# Exploring an antibody interface with a Jannaschia transcriptional regulator

The target is a transcriptional regulator from uncultured Jannaschia sp., possibly just one domain of it.

Target sequence: MNLVQLRMARAGLGWSQERLAEAADMSLYAYKGVEEGRWLGMELYMSRLRAALEQAGITFLDDDGSGFGVRRKGASGAEVWRHLSVR

The binder is an antibody Fv with heavy (HC) and light (LC) chains.

Starting design: VH: QVQLVESGGGVVQPGRSLRLSCAASGFTISSYNMHWVRQAPGKGLEWVAIIRRVFGKKYYADSVKGRFTISRDNSKNTLHLQMNSLRAEDTAIYYCARQMLSDDDDKGNNGMDVWGQGTTVTVSS VL: QSVLTQPPSVSEAPRQRVTISCSGSSSNFEFGVVNWYQQFPGKAPKLLIYYNNKRASGVSDRFSGSKSGTSASLAISGLQSEDEAYYYCAAETLTANTWVFGGGTKLTVL

Here is the predicted structure of the unmutated complex.
Amino acid sequence: MNLVQLRMARAGLGWSQERLAEAADMSLYAYKGVEEGRWLGMELYMSRLRAALEQAGITFLDDDGSGFGVRRKGASGAEVWRHLSVR
Amino acid sequence: QVQLVESGGGVVQPGRSLRLSCAASGFTISSYNMHWVRQAPGKGLEWVAIIRRVFGKKYYADSVKGRFTISRDNSKNTLHLQMNSLRAEDTAIYYCARQMLSDDDDKGNNGMDVWGQGTTVTVSS
Amino acid sequence: QSVLTQPPSVSEAPRQRVTISCSGSSSNFEFGVVNWYQQFPGKAPKLLIYYNNKRASGVSDRFSGSKSGTSASLAISGLQSEDEAYYYCAAETLTANTWVFGGGTKLTVL
């Protein structure tokens, strides 16, 4: 999971930073630091955030030639968001 | 207008239990992170527990983990601290406190802006 | 154990300026934001400063806070006899989701 995927997943869920921070057992200050790049490379925070987002129905998609992204479980199907490098 | 009032303190023997209550008025308790903070006689402040507002996640000081439980009753707008297996070192004045709401401009970690008057717990044989 | 260190006491004459220090571990991201509280004997604590340097509602501009690295300071200018109290710093721990108070500083106005 990278920071673009993190923001995609949170926006896709419609979650505030505080909601995601609490779901991941993080202080809001620690979470804001992750989004701002202050804790870059801190495996504990990224591990907690990934787990919380996966429990909320997010799947992280590796770059398969179509860009990296996220998939979210929707009410009637899956929603997919990708970071596209072609524009 | 905004007020917190603690109750339920008293004198108890080691190993017994007490339940503290904190009645909130002028605000909705579930809209805020809420804390318990204690102060032993002649000593400084010691943080005890928090219940967070969004999911009700709870965190404790190591000195009370497994013995104390923070909770809230939203229908009665009250905060509680269930204290089991009490020890002499738990003797203190217990305060409930409200944490300020944060927004993106404040970057989190706001202070405790409303405090009760405290309730005294004495654990002695 | 407190991980925020404060001097046990400070003293200064009326109308002067005093500073109270608060230090955390240098290896600890847990103390990025510091709050300050005033406590008179027999009374509940009162929030003075939050988010390092922001004054709480109704707090005199004689009180100011600052933070650099893992060290923070509370400054009180124009000291008055009513400033004689205990002062505590506090912070949220980042990795454990807990809070810590400093040991407290007794301010005596001479």

The site is mostly helical, spanning a charged stretch from Glu18 to Asp25 and a more hydrophobic region around Tyr29, Trp39 and Leu44. Binder residues are marked HC or LC and numbered sequentially along each chain; unmarked residues belong to the target.

All structures and binding effects here are computed, and none has been tested experimentally. Each mutant is compared with the template, the best design so far.

## 1. HC V54I/K107P

HC Val54 (CDR-H2) packs against Glu18 and Arg19, while HC Lys107 (CDR-H3) grazes Tyr29, Lys32 and Glu36. What is your verdict on this mutant?

Result: Favourable; predicted binding rises, and this becomes the template. HC Ile54 keeps valine's contacts and HC Pro107 rests against Lys32, although HC Asn109 leaves Tyr29. A larger hydrophobe or a stiffer loop could be responsible.

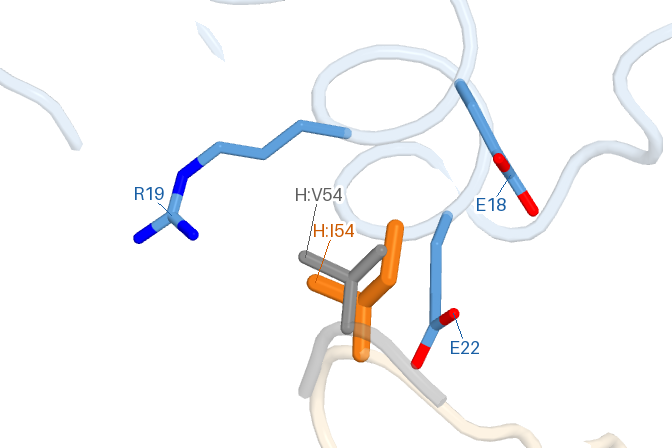
HC V54I beside Glu18, Arg19 and Glu22, with the old side chain gray, the new one orange and target residues blue. Only one of the repeated predictions is pictured each time, with dashes for its possible hydrogen bonds; the text follows the consensus of the predictions, so the two can differ.

## 2. HC F55L/K57R

In CDR-H2, HC Phe55 covers Arg19, Glu22 and Ala23, and HC Lys57 forms a salt bridge with Asp25. Do these replacements sacrifice binding strength?

Result: No, predicted strength is preserved, and the template stays. HC Leu55 still meets Glu22 and Ala23, and HC Arg57 keeps the bridge. Conserving hydrophobicity and charge probably suffices.

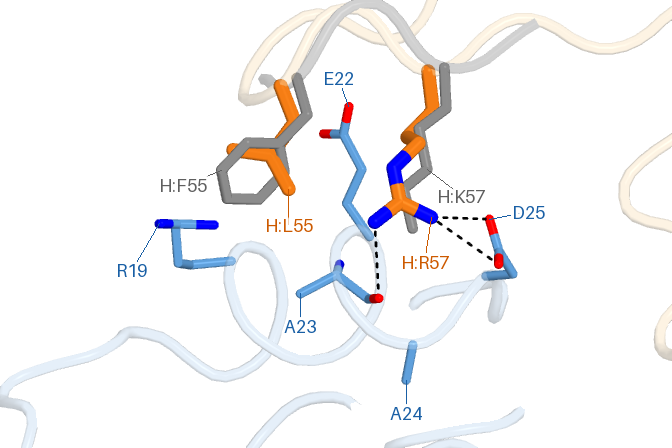
HC F55L/K57R with Arg19, Glu22, Ala23 and Asp25.

## 3. HC F55R/S102N

HC Phe55 lies against Arg19, whereas HC Ser102 (CDR-H3) only brushes Glu18 and Leu28. Would adopting this mutant improve our hit?

Result: No, a large predicted setback. HC Asn102 reaches Leu28, but HC Arg55 gives up the packing and sits near Arg19. Repulsion may unsettle CDR-H2, which loses several hydrogen bonds.

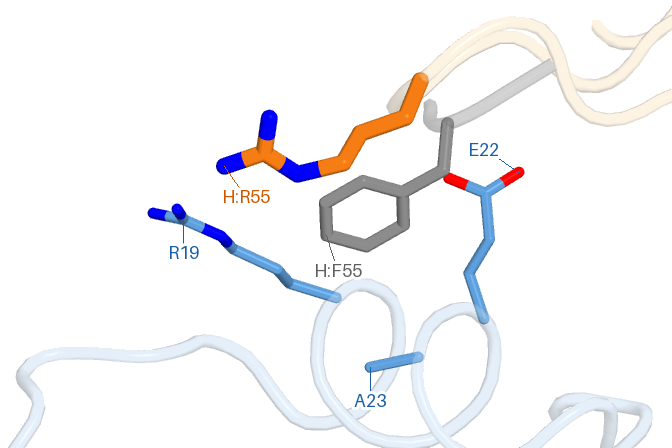
HC F55R with Arg19, Glu22 and Ala23.

## 4. HC R52F/S102R

HC Arg52 (CDR-H2) leans on Glu22 and hydrogen-bonds to the Met26 backbone; HC Ser102 has little contact. How would you judge this pair?

Result: Very unfavourable; predicted binding drops sharply. HC Arg102 meets Leu28, and HC Phe52 retains Glu22. Its ring cannot donate the hydrogen bond, a plausible cost.

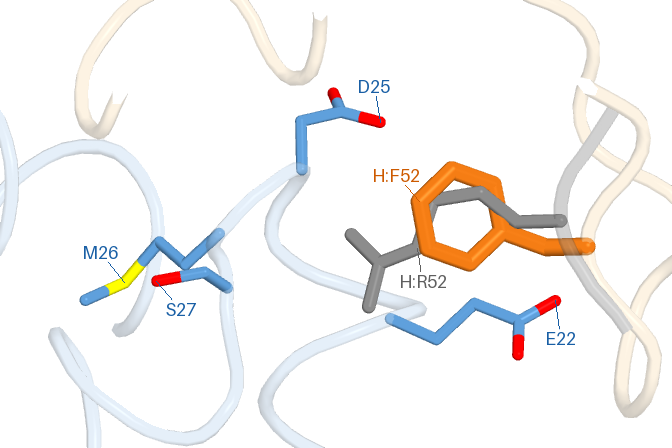
HC R52F with Glu22, Asp25, Met26 and Ser27.

## 5. HC R53Y/LC N97K

HC Arg53 (CDR-H2) pairs with Glu18, and LC Asn97 (CDR-L3) hydrogen-bonds to the Asp25 backbone. Is binding strength sacrificed?

Result: Yes, heavily, the prediction says. HC Tyr53 trades the salt bridge for a hydrogen bond and packing, while LC Lys97 merely rests on Asp25. CDR-H2 also loses backbone bonds, suggesting a disturbed fit.

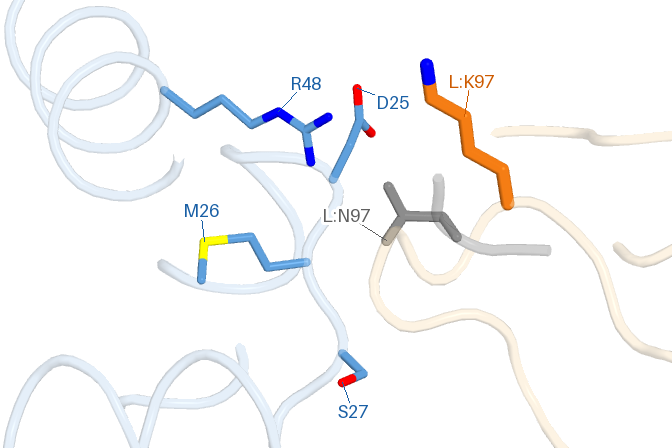
LC N97K with Asp25, Met26, Ser27 and Arg48.

## 6. LC V33P/T95I

LC Val33 (CDR-L1) contacts Tyr29. LC Thr95 (CDR-L3) touches Leu44 and bonds to Arg48 through its backbone. Would switching to this mutant improve our hit?

Result: Yes, a predicted improvement, and the new template. LC Pro33 keeps Tyr29, while LC Ile95 retains both contacts and adds Tyr45. Isoleucine likely suits this nonpolar patch, though proline may also contribute.

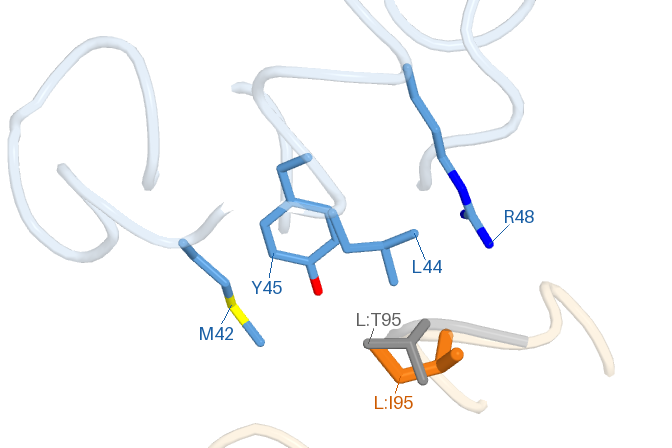
LC T95I with Met42, Leu44, Tyr45 and Arg48.

## 7. HC R52W/F55L

HC Arg52 holds the Met26 backbone, and HC Phe55 covers Arg19, Glu22 and Ala23. What is your verdict?

Result: Neutral; predicted binding is flat, so the template stands. HC Leu55 preserves the packing. HC Trp52 loses the hydrogen bond but spreads across Glu22, Asp25, Met26 and Ser27, which may compensate.

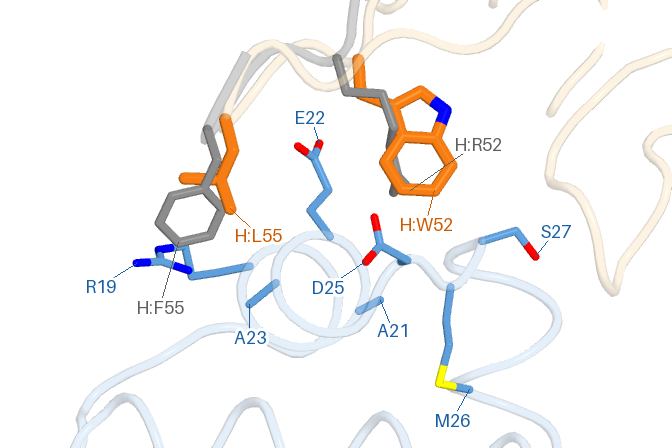
HC R52W/F55L with Arg19, Glu22, Ala23, Asp25, Met26 and Ser27.

## 8. LC P33I/Y51G

LC Pro33 and LC Tyr51 (CDR-L2) both press against Tyr29. Does replacing them cost binding strength?

Result: Yes, predicted strength falls. LC Ile33 maintains contact, but LC Gly51 has no side chain to offer. Losing the aromatic partner for Tyr29 is the likelier cause.

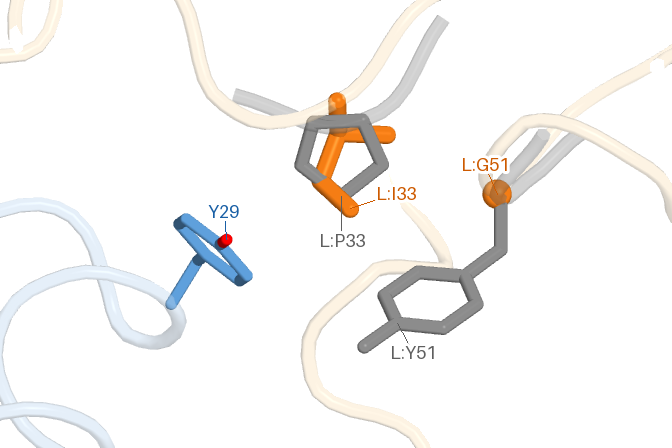
LC P33I/Y51G beside Tyr29.

## 9. HC I54N/LC E92L

HC Ile54 lies along Glu18 and Arg19, and LC Glu92 (CDR-L3) sits against Ser27. Would this mutant make a better hit?

Result: No, a severe predicted setback. HC Asn54 hydrogen-bonds to Glu18 but leaves Arg19, and LC Leu92 hardly reaches Ser27. One new polar bond apparently cannot offset the lost packing and several lost CDR-H2 backbone bonds to Glu22.

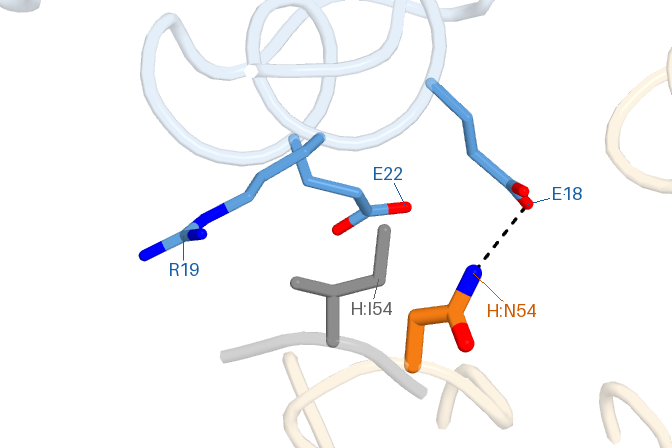
HC I54N with Glu18, Arg19 and Glu22.

## 10. HC D104N/LC L94I

HC Asp104 (CDR-H3) skims Gln17 and Lys32, while LC Leu94 (CDR-L3) contacts Tyr29. How do you rate these replacements?

Result: Unfavourable; expected binding declines. HC Asn104 has no lasting contact. LC Ile94 adds Ala30 and Trp39, but LC Tyr51 and LC Ile95 lose their packing, so its different branching may displace other residues.

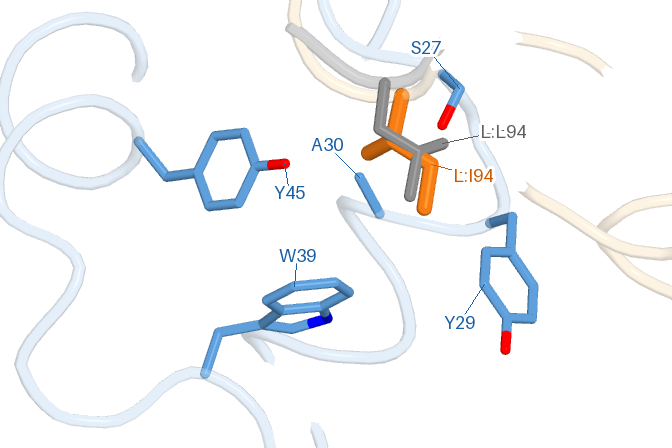
LC L94I with Tyr29, Ala30, Trp39 and Tyr45.

## 11. HC R52Y/I54V

HC Arg52 engages Glu22 and Met26, and HC Ile54 meets Glu18 and Arg19. Does this mutant give up strength?

Result: Yes, modelled binding weakens. HC Val54 keeps the same partners, but HC Tyr52 contacts only Glu22. It lacks both arginine's hydrogen bond and tryptophan's breadth, which may explain the loss.

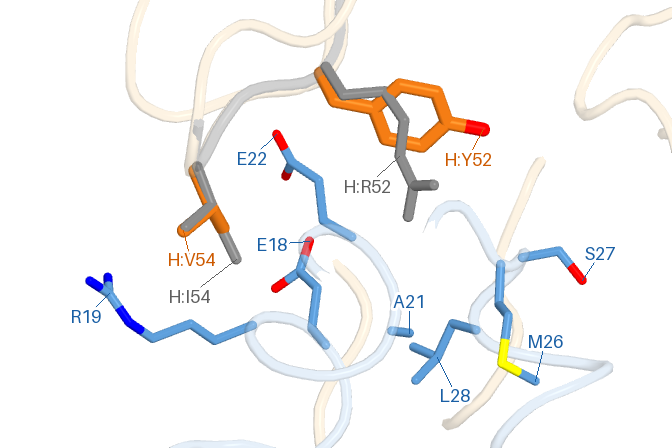
HC R52Y/I54V with Glu18, Arg19, Glu22 and Met26.

## 12. HC S102R/D106L

In CDR-H3, HC Ser102 grazes Glu18 and Leu28, and HC Asp106 has no consistent partner. Would exchanging the template for this mutant help?

Result: No, a predicted setback. HC Arg102 reaches Leu28 but approaches Lys32, which HC Leu106 just brushes. Making the loop more positive near a lysine is probably unhelpful.

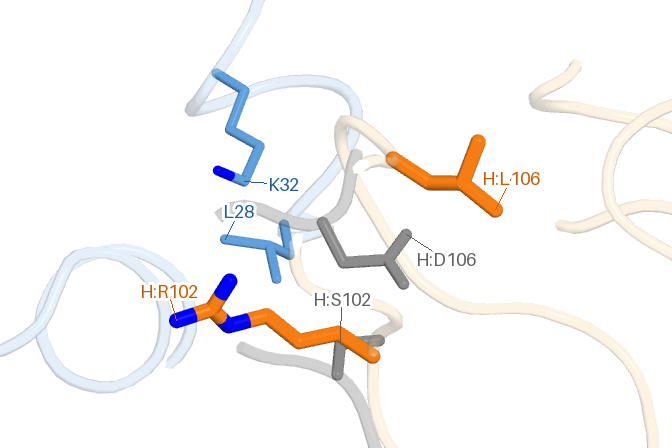
HC S102R/D106L with Leu28 and Lys32.

## 13. HC F55D/D103G

HC Phe55 spans Arg19, Glu22 and Ala23; HC Asp103 (CDR-H3) lightly touches Lys32. What verdict would you give?

Result: Unfavourable; predicted binding goes down. HC Gly103 gains a backbone bond to Lys32, but HC Asp55 abandons Arg19 and Ala23 and brings negative charge beside Glu22. Both charges seem unwelcome here, plausibly because acidic and basic residues flank the position.

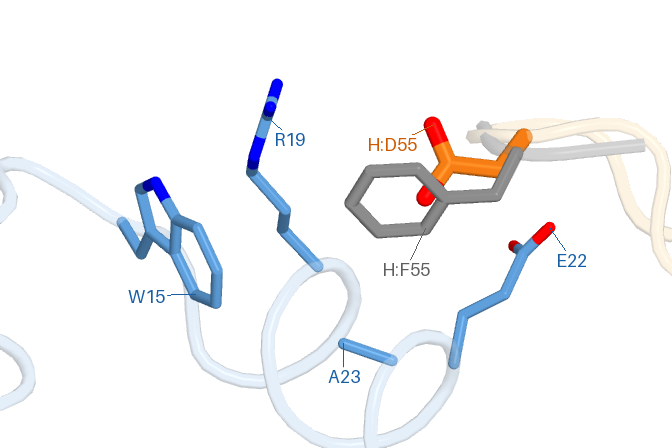
HC F55D with Trp15, Arg19, Glu22 and Ala23.

## 14. HC D103Y/LC I95L

HC Asp103 skirts Lys32, while LC Ile95 contacts Leu44, Tyr45 and Arg48. Is any strength sacrificed?

Result: No, computed strength holds about level, and the template is unchanged. LC Leu95 keeps only Tyr45, but HC Tyr103 makes a backbone bond to Lys32 and HC Asp104 pairs with Arg10. Gains and losses may cancel.

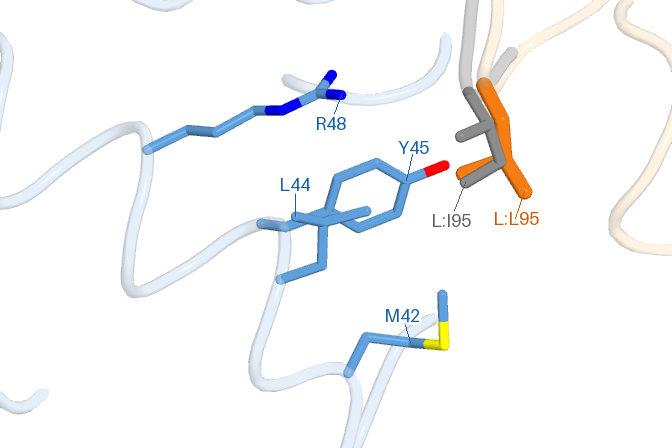
LC I95L with Met42, Leu44, Tyr45 and Arg48.

## 15. HC R52Q/D106S

HC Arg52 bonds to the Met26 backbone, whereas HC Asp106 has no regular target contact. Would this mutant improve our hit?

Result: No, it is a predicted step back. HC Ser106 also stays clear, and HC Gln52 keeps Glu22 but misses Met26. Glutamine may be too short to make that bond.

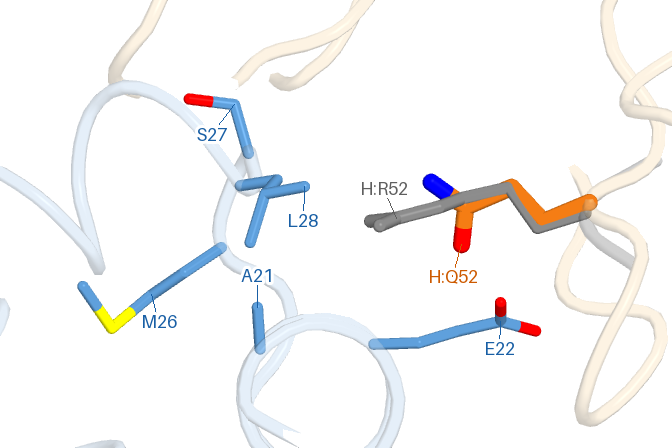
HC R52Q with Glu22, Met26 and Ser27.

## 16. LC G32P/Y51R

LC Gly32 (CDR-L1) only just reaches Tyr29, against which LC Tyr51 packs. How would you judge this mutant?

Result: Unfavourable; modelled binding decreases. LC Pro32 gains contact with Tyr29, but LC Arg51 has none, and LC Ile95 trades Tyr45 for Met42. Proline apparently cannot make up for the missing ring.

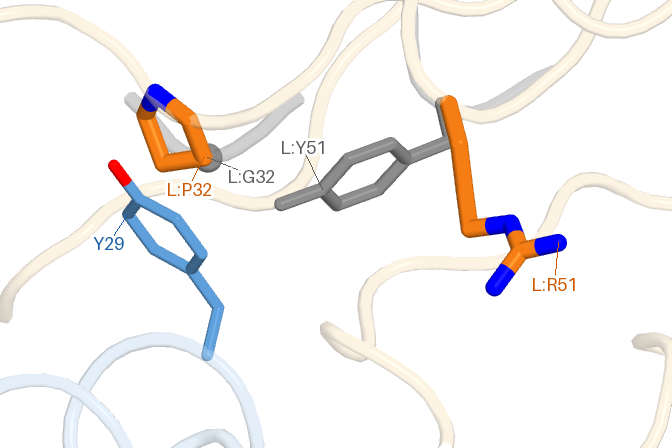
LC G32P/Y51R beside Tyr29.

## 17. HC F55D/LC Y51V

HC Phe55 covers Arg19, Glu22 and Ala23, and LC Tyr51 meets Tyr29. Do these replacements sacrifice strength?

Result: Yes, the predicted loss is large. HC Asp55 again sits near the like-charged Glu22, and LC Val51 falls short of Tyr29. Removing aromatic packing from two separate patches probably compounds the damage.

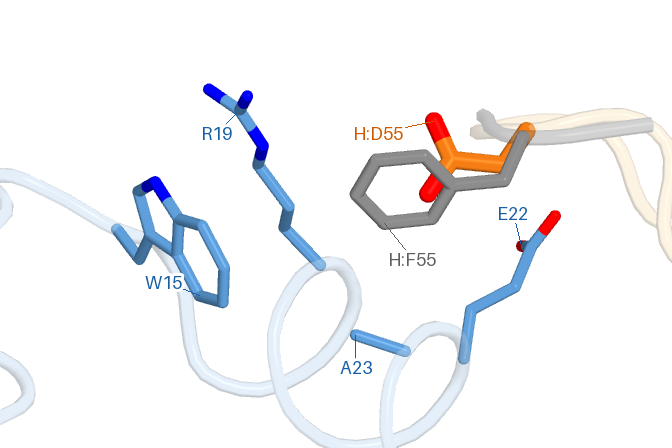
HC F55D with Arg19, Glu22 and Ala23.

## 18. HC R53I/F55P

HC Arg53 supplies the salt bridge to Glu18, and HC Phe55 both packs against and backbone-bonds to Glu22. Would adopting this mutant improve our hit?

Result: No, a major predicted setback. Neither new residue holds a contact, and HC Ile54 leaves Glu18 and Arg19. Isoleucine has no charge and proline no backbone NH, so the loop likely loses its anchors.

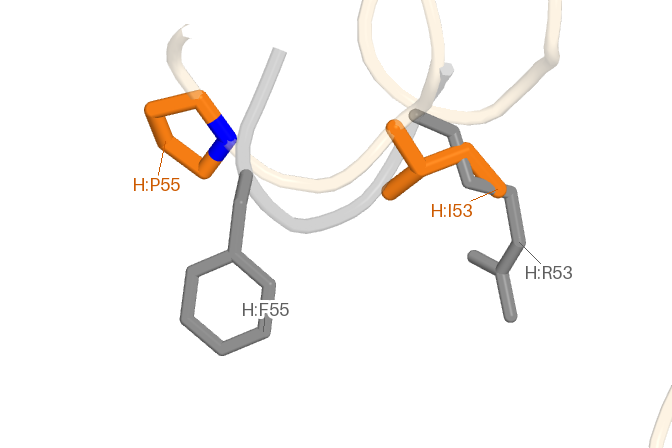
HC R53I/F55P, with the old binder laid onto the new pose and no target residue near enough to draw.

## The final design

Mutant 6 is the best overall, carrying HC V54I/K107P and LC V33P/T95I. Its predicted binding is far better than the starting design's, with moderate confidence in the modelled interface.

Final design: VH: QVQLVESGGGVVQPGRSLRLSCAASGFTISSYNMHWVRQAPGKGLEWVAIIRRIFGKKYYADSVKGRFTISRDNSKNTLHLQMNSLRAEDTAIYYCARQMLSDDDDPGNNGMDVWGQGTTVTVSS VL: QSVLTQPPSVSEAPRQRVTISCSGSSSNFEFGPVNWYQQFPGKAPKLLIYYNNKRASGVSDRFSGSKSGTSASLAISGLQSEDEAYYYCAAETLIANTWVFGGGTKLTVL

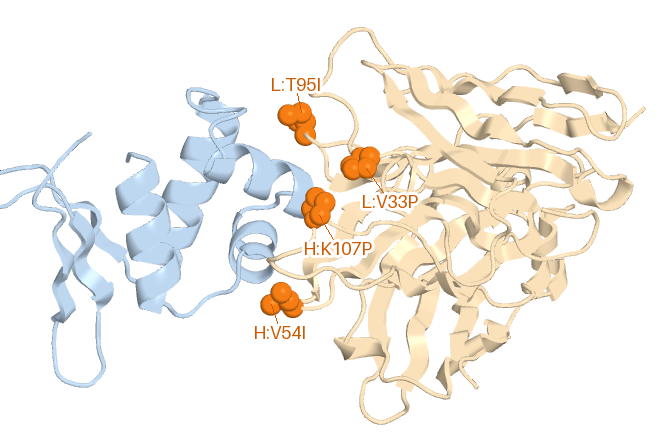
The final complex, with the target pale blue, the binder pale orange and side chains changed from the start as orange spheres.

## What this target wants

Because replacements come in pairs, individual preferences are inferences. Along the charged stretch, the predictions favour a CDR-H2 whose backbone bonds to Glu22, with HC Arg53 facing Glu18 and lysine or arginine at HC 57 facing Asp25. HC 54 and HC 55 suit hydrophobes: isoleucine at the first, phenylalanine or leucine at the second. HC 52 suits arginine, which reaches the Met26 backbone, or broadly packing tryptophan.

On the light chain, they favour LC Tyr51, LC Pro33 and LC Leu94 around Tyr29, LC Ile95 against Leu44 and Tyr45, and keeping LC Glu92 and LC Asn97 near Ser27 and Asp25.

They argue against charge or proline at HC 55, asparagine at HC 54, extra positive charge near Lys32, and removing the ring at LC 51.